Nanobody substitutions against a DUF3846 domain-containing protein

The target is a DUF3846 domain-containing protein from Faecalibacterium.

Target sequence: MERYVIVIPADEEQKARLVRCDDGDTCKLETLQELVGGCIETAESCLAANWAREDVDSIQLIVNEEGLLQELPFNERATDLYQYRYMSGIVGTAVLMAAREDELIGFAKPVCETICGEWDLALEEAGEECRCQTFSPD

Starting nanobody, numbered sequentially along the chain: QVQLQESGGGLVQAGGSLRLSCAVSGITISRFNMYWYRQAPGKQRELVAIILSTGIKIYADSAKGRFTISRDNTKNTVYLQMDNLKPEDTAVYYCNARLHGLKYWGQGTQVTVSS

Computed backbone of the complex, before any changes:
């Protein structure tokens, strides 16, 4: 089964995107570090574990450990998914993953699509992103 | 005063094993994310493995399948079991504890793998 992680850029003009796991059910450490731009840290998501539609322990946000020191921009969308958003926020790119036992794992693609739909994370479409959109005058 | 003390390093032949320990005093590690880094002469320090406060383990490609990080919160200690060692694993290994911007480093322990 192919698994994906949900990448949420801090720049709200950039859509969220699905990245295929490159190490079985998970991503390589180097891949996660590239996505967040540095050493990684996890933050607990407010999503209950059952959003993964499989037996997992929790849902986590993967973020840059030094994001505040590097003055990374506030990530409103990731902060909305953060368990403790009323006490502090998420900065920089965040990656949503599940935790199962002692490992981080990605989600099945339909699970990613459900989470993104329910949490208003517009997903980047494969290819043809620059297709013209019709505007309706009036 | 917070102190992280690594031990268990030494000289080993290629293919051998070592178990590093990081004994911590001055803080309780149960809420900390614990890291092992290594630095070979003339190279930048690189991350080897992480064990999160939740017990989640994450490995660099160079360590996956050969190294195992673990923690024992009752002993306030973190371990790195290193198996199938290679000469390129030769480095000073450092323990690091992190929580919300707090960072504590150990002094390091030398690991030397002969061919």
């Amino acid at each position: 089964m192919e698994r994906y992680v949900i990448v949420i850029p801090a720049d709200e003009e950039q859509k969220a995107r699905l990245v295929r796991c490159d190490d079985g059910d998970t991503c390589k450490l180097e891949t996660l570090q590239e996505l967040v731009g540095g050493c990684i840290e996890t933050a607990e998501s407010c999503l209950a574990a059952n959003w993964a539609r499989e037996d997992v322990d929790s849902i986590q946000l993967i973020v840059n450990e030094e994001g505040l020191l590097q003055e990374l921009p506030f990530n409103e969308r990731a902060t909305d998914l953060y368990q403790y958003r009323y006490m502090s926020g998420i900065v920089g790119t965040a990656v949503l993953m599940a935790a199962r036992e002692d490992e981080l794992i990605g989600f099945a693609k339909p699970v990613c699509e459900t989470i993104c739909g329910e949490w208003d994370l517009a997903l980047e479409e494969a290819g043809e992103e620059c297709r013209c959109q019709t505007f309706s005058p009036d | 005063q917070v102190q992280l003390q690594e031990s268990g390093g030494g000289l080993v032949q290629a293919g051998g094993s070592l178990r590093l320990s990081c004994a911590v005093s001055g803080i309780t590690i149960s809420r900390f994310n614990m890291y092992w880094y290594r630095q070979a002469p003339g190279k930048q320090r690189e991350l080897v493995a992480i064990i999160l406060s939740t017990g989640i383990k994450i490995y660099a490609d160079s360590a996956k399948g050969r190294f195992t990080i673990s923690r024992d919160n009752t002993k306030n200690t973190v371990y790195l079991q290193m198996d199938n060692l290679k000469p390129e694993d030769t480095a000073v290994y450092y323990c690091n504890a992190r929580l919300h911007g707090l960072k504590y480093w150990g002094q390091g322990t030398q690991v030397t793998v002969s061919s």

Every complex described here is a computed model, and every binding outcome is a prediction rather than a measurement.

Problem: The starting nanobody is the working design. What happens when step 1 gives it I50Y+R98Y, in CDR2 and CDR3?

Solution: Predicted affinity stays about level, and the working design is unchanged. Tyrosines replace an aliphatic side chain and a positive one, but neither nanobody has a reliable placement on the target, so no contacts can be compared.

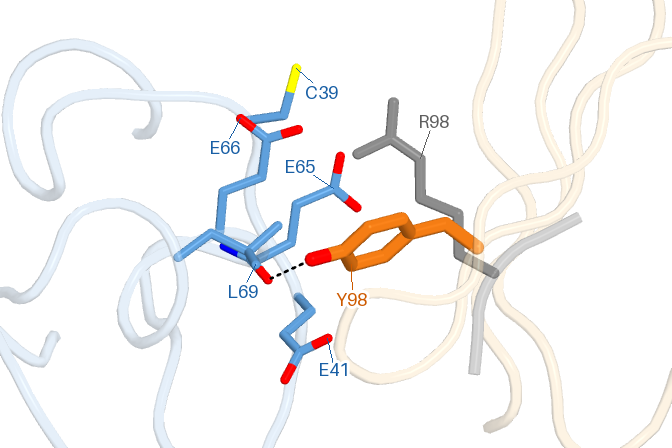
R98Y with target C39, E41, E65, E66 and L69, showing the old side chain in gray, the new one in orange and target residues in blue. Throughout, dashed lines are the polar contacts of just the one model drawn; the text goes by what most predictions agree on, which may be fewer bonds.

Problem: Step 2 makes Y35R+G55A, in CDR1 and CDR2. How does it compare?

Solution: It ranks worse and is dropped. An aromatic ring gives way to a positive charge, and a flexible glycine gains a methyl group. With the binding position still uncertain, the cause is unclear.

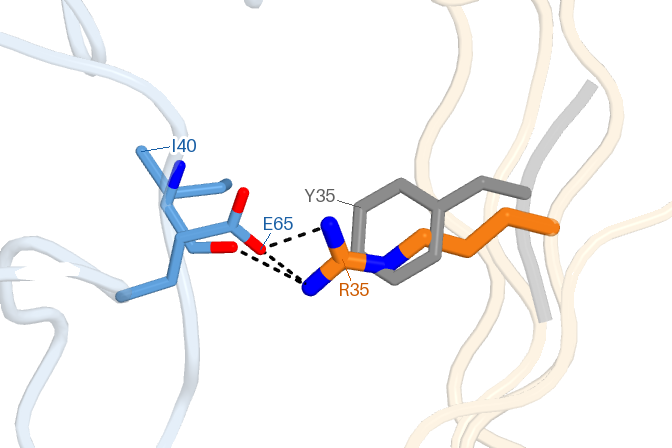
Y35R with target I40 and E65.

Problem: What does I50M+I56K, both in CDR2, do in step 3?

Solution: Predicted affinity falls, so the starting sequence stays. Two branched hydrophobic residues become a flexible methionine and a charged lysine, and no dependable interface emerges to explain the decline.

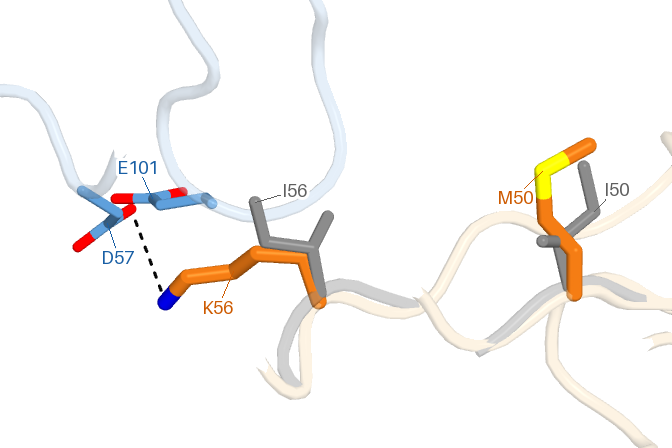
I56K and I50M with target D57 and E101, the old binder laid onto the new pose.

Problem: Step 4 puts opposite charges into CDR2 with L52K+Y59E. What follows?

Solution: The variant scores below the working design and is discarded. Charged groups are costly to bury without partners, but the model is too uncertain to show whether that applies here.

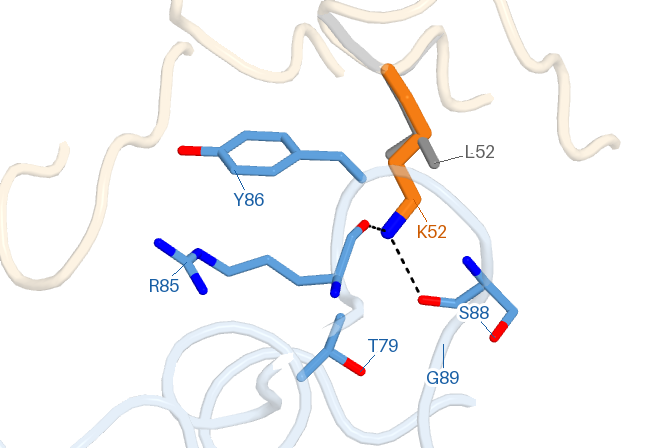
L52K with target T79, R85, Y86, S88 and G89, the old binder laid onto the new pose.

Problem: How does the CDR2 pair I56L+Y59M fare in step 5?

Solution: It is predicted to bind more weakly and is not kept. Leucine moves the branch point at 56, and methionine removes the ring at 59. Neither change can be tied to a trustworthy contact.

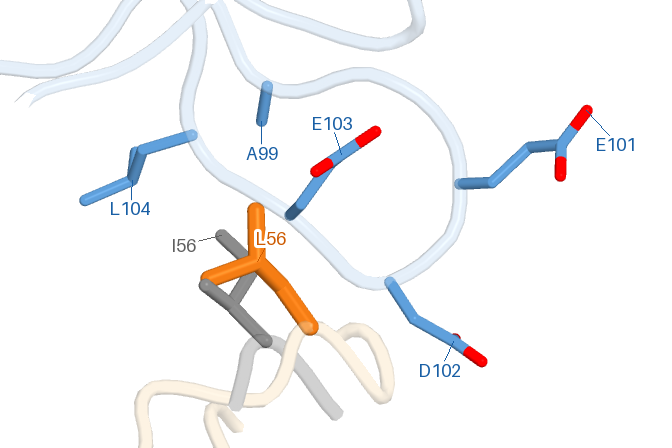
I56L with target A99, E101, D102, E103 and L104.

Problem: Step 6 tries I56M+Y59F at the same positions. What is the result?

Solution: This pair also ranks worse and is set aside. Position 56 remains hydrophobic and position 59 loses only its hydroxyl, yet the complex stays ill defined and offers no explanation.

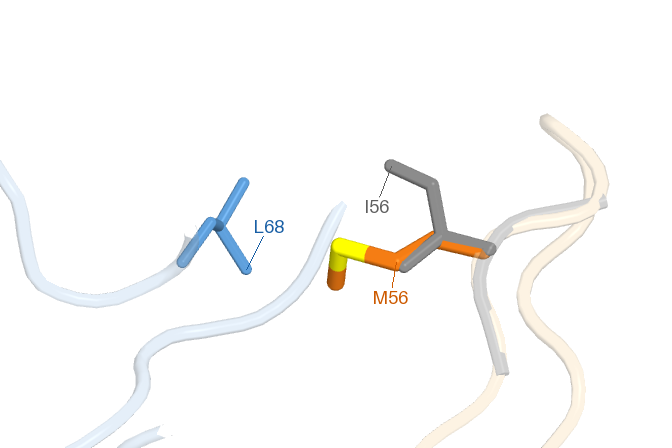
I56M with target L68, the old binder laid onto the new pose.

Problem: Step 7 combines I50T in CDR2 with R98K in CDR3. Which way does the prediction move?

Solution: Predicted affinity falls, and neither substitution is kept. Threonine is smaller and more polar than isoleucine, while lysine preserves the charge of arginine. Without a settled binding position, their effects cannot be told apart.

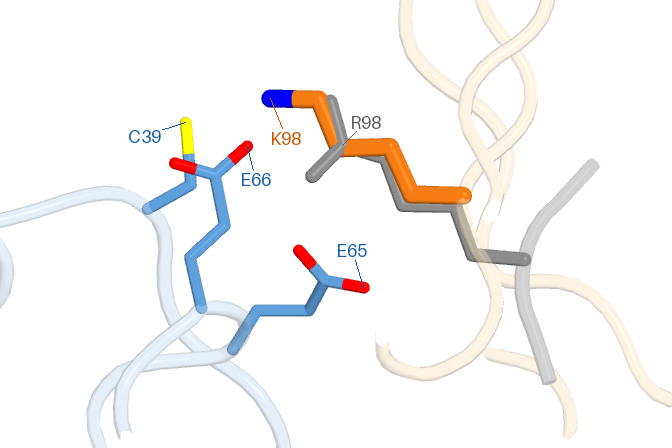
R98K with target C39, E65 and E66.

Problem: What comes of I56V+K57D, neighbors in CDR2, in step 8?

Solution: The variant scores below the working design and is dropped. It shortens one side chain and reverses the charge of the next. Extra negative charge may suit this acidic target poorly, though no reliable contacts confirm that.

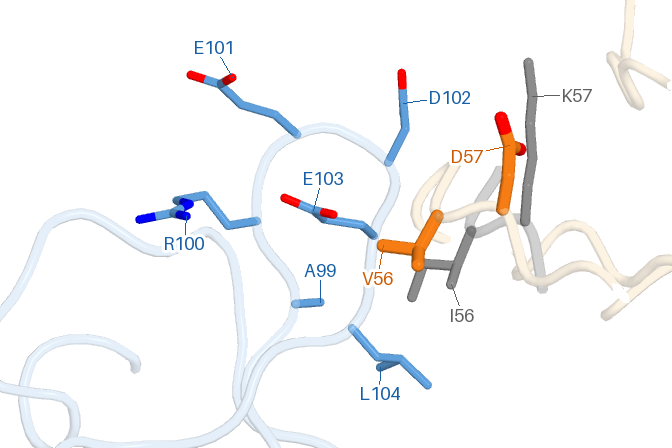
I56V and K57D with target A99, R100, E101, D102, E103 and L104.

Problem: Step 9 makes CDR2 more polar with L52S+I56H. How does it rank?

Solution: It ranks worse, leaving the starting sequence in place. Both substitutions give up hydrophobic surface, but the model cannot say what that surface would have touched.

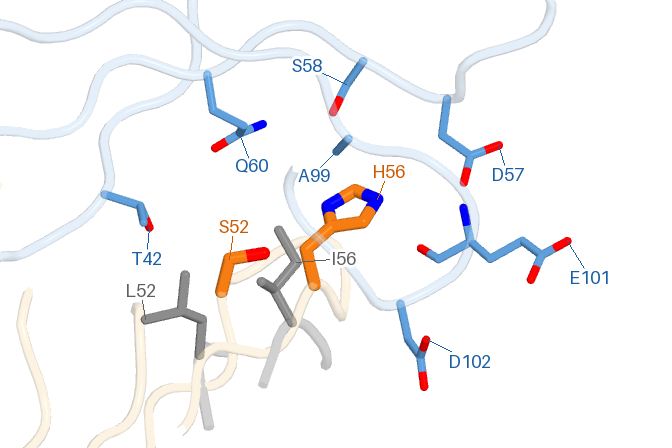
I56H and L52S with target T42, D57, S58, Q60, A99, E101 and D102.

Problem: Step 10 pairs L52F in CDR2 with R98K in CDR3. What happens?

Solution: Predicted affinity rises sharply, and this becomes the working design. The nanobody now takes up a well-defined position. Its F52 lies against target strand residues I40, E41 and T42, where a broad, flat ring plausibly covers more surface than leucine. Its K98 rests against target loop residue E65 and forms a salt bridge with it. R98K brought no gain alongside I50T in step 7, which hints that F52 matters, but neither substitution is tested alone.

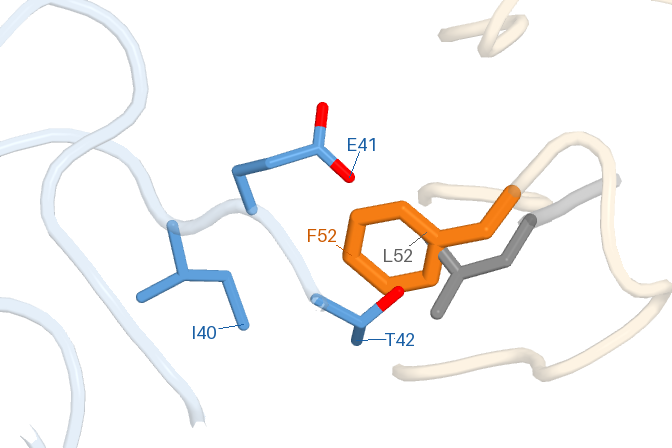
L52F with target I40, E41 and T42.

Problem: Step 11 adds G55N+I58F to CDR2 of the new working design. What is the effect?

Solution: The variant is predicted to bind far more weakly and is rejected. In the working design, binder G55 only grazes target D102, while binder I58 nestles against target L29 and I40. After the substitutions, the placement becomes uncertain. Phenylalanine may be too bulky for that hydrophobic patch, or the loop may need the flexibility of glycine.

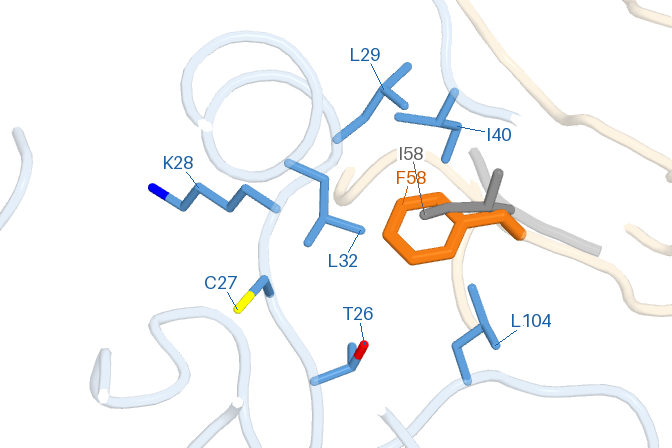
I58F with target T26, C27, K28, L29, L32, I40 and L104.

Problem: How does K57I+Y59F, again in CDR2, compare in step 12?

Solution: It scores far below the working design and is dropped. Binder I57 keeps the backbone-to-backbone hydrogen bond and the packing that K57 has with target D102, but it cannot form the salt bridge. Binder F59, like Y59, just brushes target L29. Elsewhere, a backbone hydrogen bond from binder D61 to target E30 disappears. The missing charge pair is a likely contributor, although Y59F may share the cost.

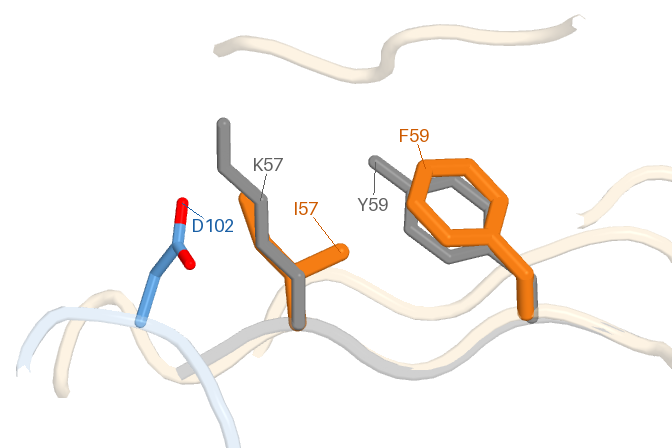
K57I and Y59F with target D102.

Problem: Step 13 changes CDR3 with G101T+K103R. What does the prediction show?

Solution: The variant is predicted to bind more tightly and becomes the working design. Binder T101, like the glycine before it, has no lasting target contact. The salt bridge from binder position 103 moves from target E66 to E65. Binder K98 trades its own salt bridge with E65 for a hydrogen bond to that residue's backbone, and binder Y35 now presses against E65 too. The broad guanidinium group of arginine may help organize this cluster, though threonine could also contribute by stiffening the loop.

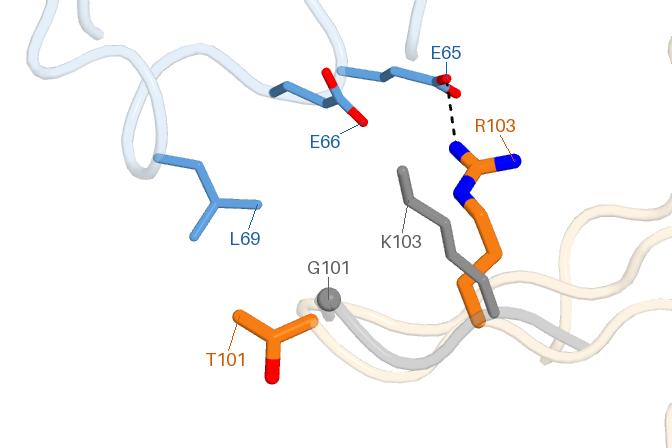
K103R and G101T with target E65, E66 and L69.

Problem: Step 14 applies F52L+K57I in CDR2, restoring the original residue at 52. How does it fare?

Solution: Predicted affinity falls steeply, so the step 13 design stays. The variant gives up the ring that covers target I40, E41 and T42 and the charge that pairs with target D102, and it no longer has a reliable placement. K57I left the complex recognizable in step 12, with F52 present. That suggests the ring helps anchor the nanobody, although the two variants differ elsewhere too.

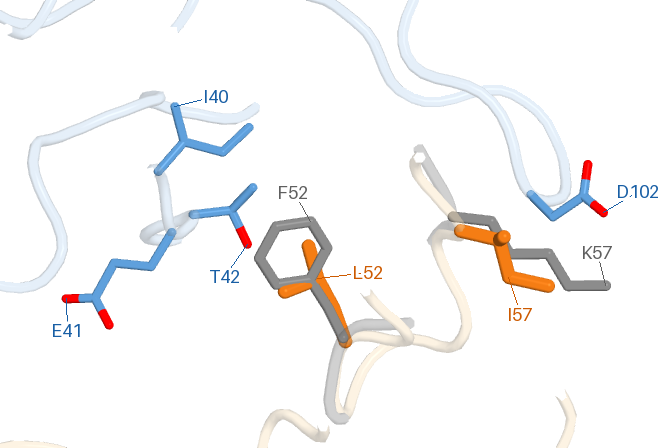
F52L and K57I with target I40, E41, T42 and D102.

Problem: What is the outcome of step 15, with I58V in CDR2 and K98L in CDR3?

Solution: It ranks worse and is not kept. Binder V58 still touches target L29 and I40. Binder L98 still leans on target E65 but has no amino group to hydrogen-bond to its backbone, and binder Y35 loses its packing there. New contacts, from binder I50 to target I40 and from binder T101 to target L69, apparently do not compensate. The loosened cluster around E65 is a plausible cause, though the smaller valine may also fit less snugly.

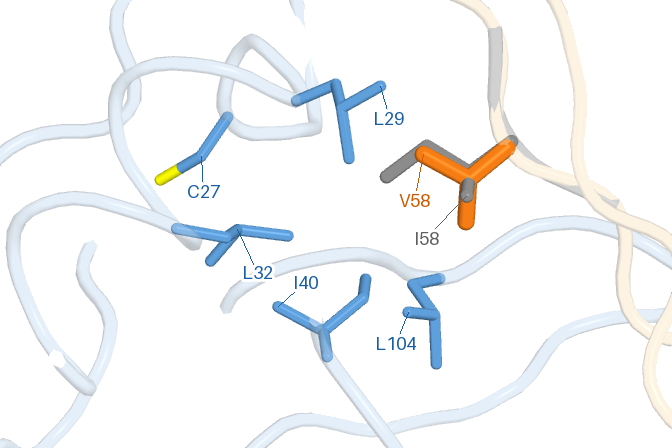
I58V with target C27, L29, L32, I40 and L104.

Problem: Step 16 enlarges two CDR2 side chains with I56W+K57R. What results?

Solution: The variant ranks far worse and is discarded. In the working design, binder I56 fits against target Q60, A99 and L104, and binder K57 grips target D102. With the substitutions, the model loses its clear binding position. Arginine preserves the charge, so crowding by tryptophan is a reasonable inference, but a poor arginine fit cannot be excluded.

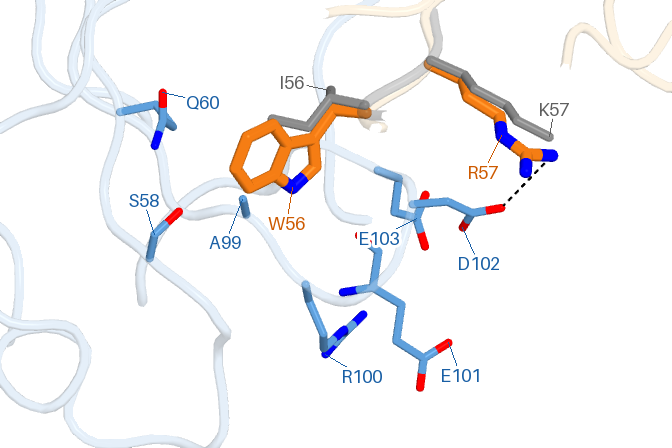
I56W and K57R with target S58, Q60, A99, R100, E101, D102 and E103.

The best design overall is that of step 13, carrying L52F+R98K+G101T+K103R. It ranks far better than the start and has a confidently modeled interface.

Final sequence: QVQLQESGGGLVQAGGSLRLSCAVSGITISRFNMYWYRQAPGKQRELVAIIFSTGIKIYADSAKGRFTISRDNTKNTVYLQMDNLKPEDTAVYYCNAKLHTLRYWGQGTQVTVSS

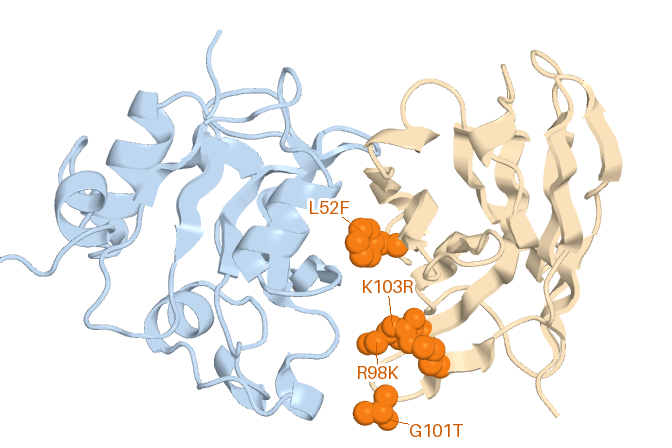
The whole final complex, with the target in pale blue, the binder in pale orange and side chains that differ from the start as orange spheres.

The predictions favor a binder that combines fitted hydrophobic side chains in CDR2 with positive charges facing the target's acidic loops. The hydrophobic part uses phenylalanine at 52 against target I40, E41 and T42, isoleucine at 56 against target Q60, A99 and L104, and isoleucine at 58 against target L29 and I40. Binder framework residue L47 also touches L29, on a target helix.

Among the polar contacts, the models favor lysine at 57 for target D102, and lysine at 98 with arginine at 103 around target E65. Binder Y35 packs against and hydrogen-bonds to E65 as well. Further support comes from binder N33 hydrogen-bonding to target E41, the backbone hydrogen bond from binder D61 to target E30, and a salt bridge between binder K64 and target D23.

The predictions disfavor variants that put large aromatic rings at 56 or 58, replace the lysine at 57 or 98 with a hydrophobic residue, or give up the ring at 52. Because all substitutions come in pairs, each of these single-position preferences remains an inference.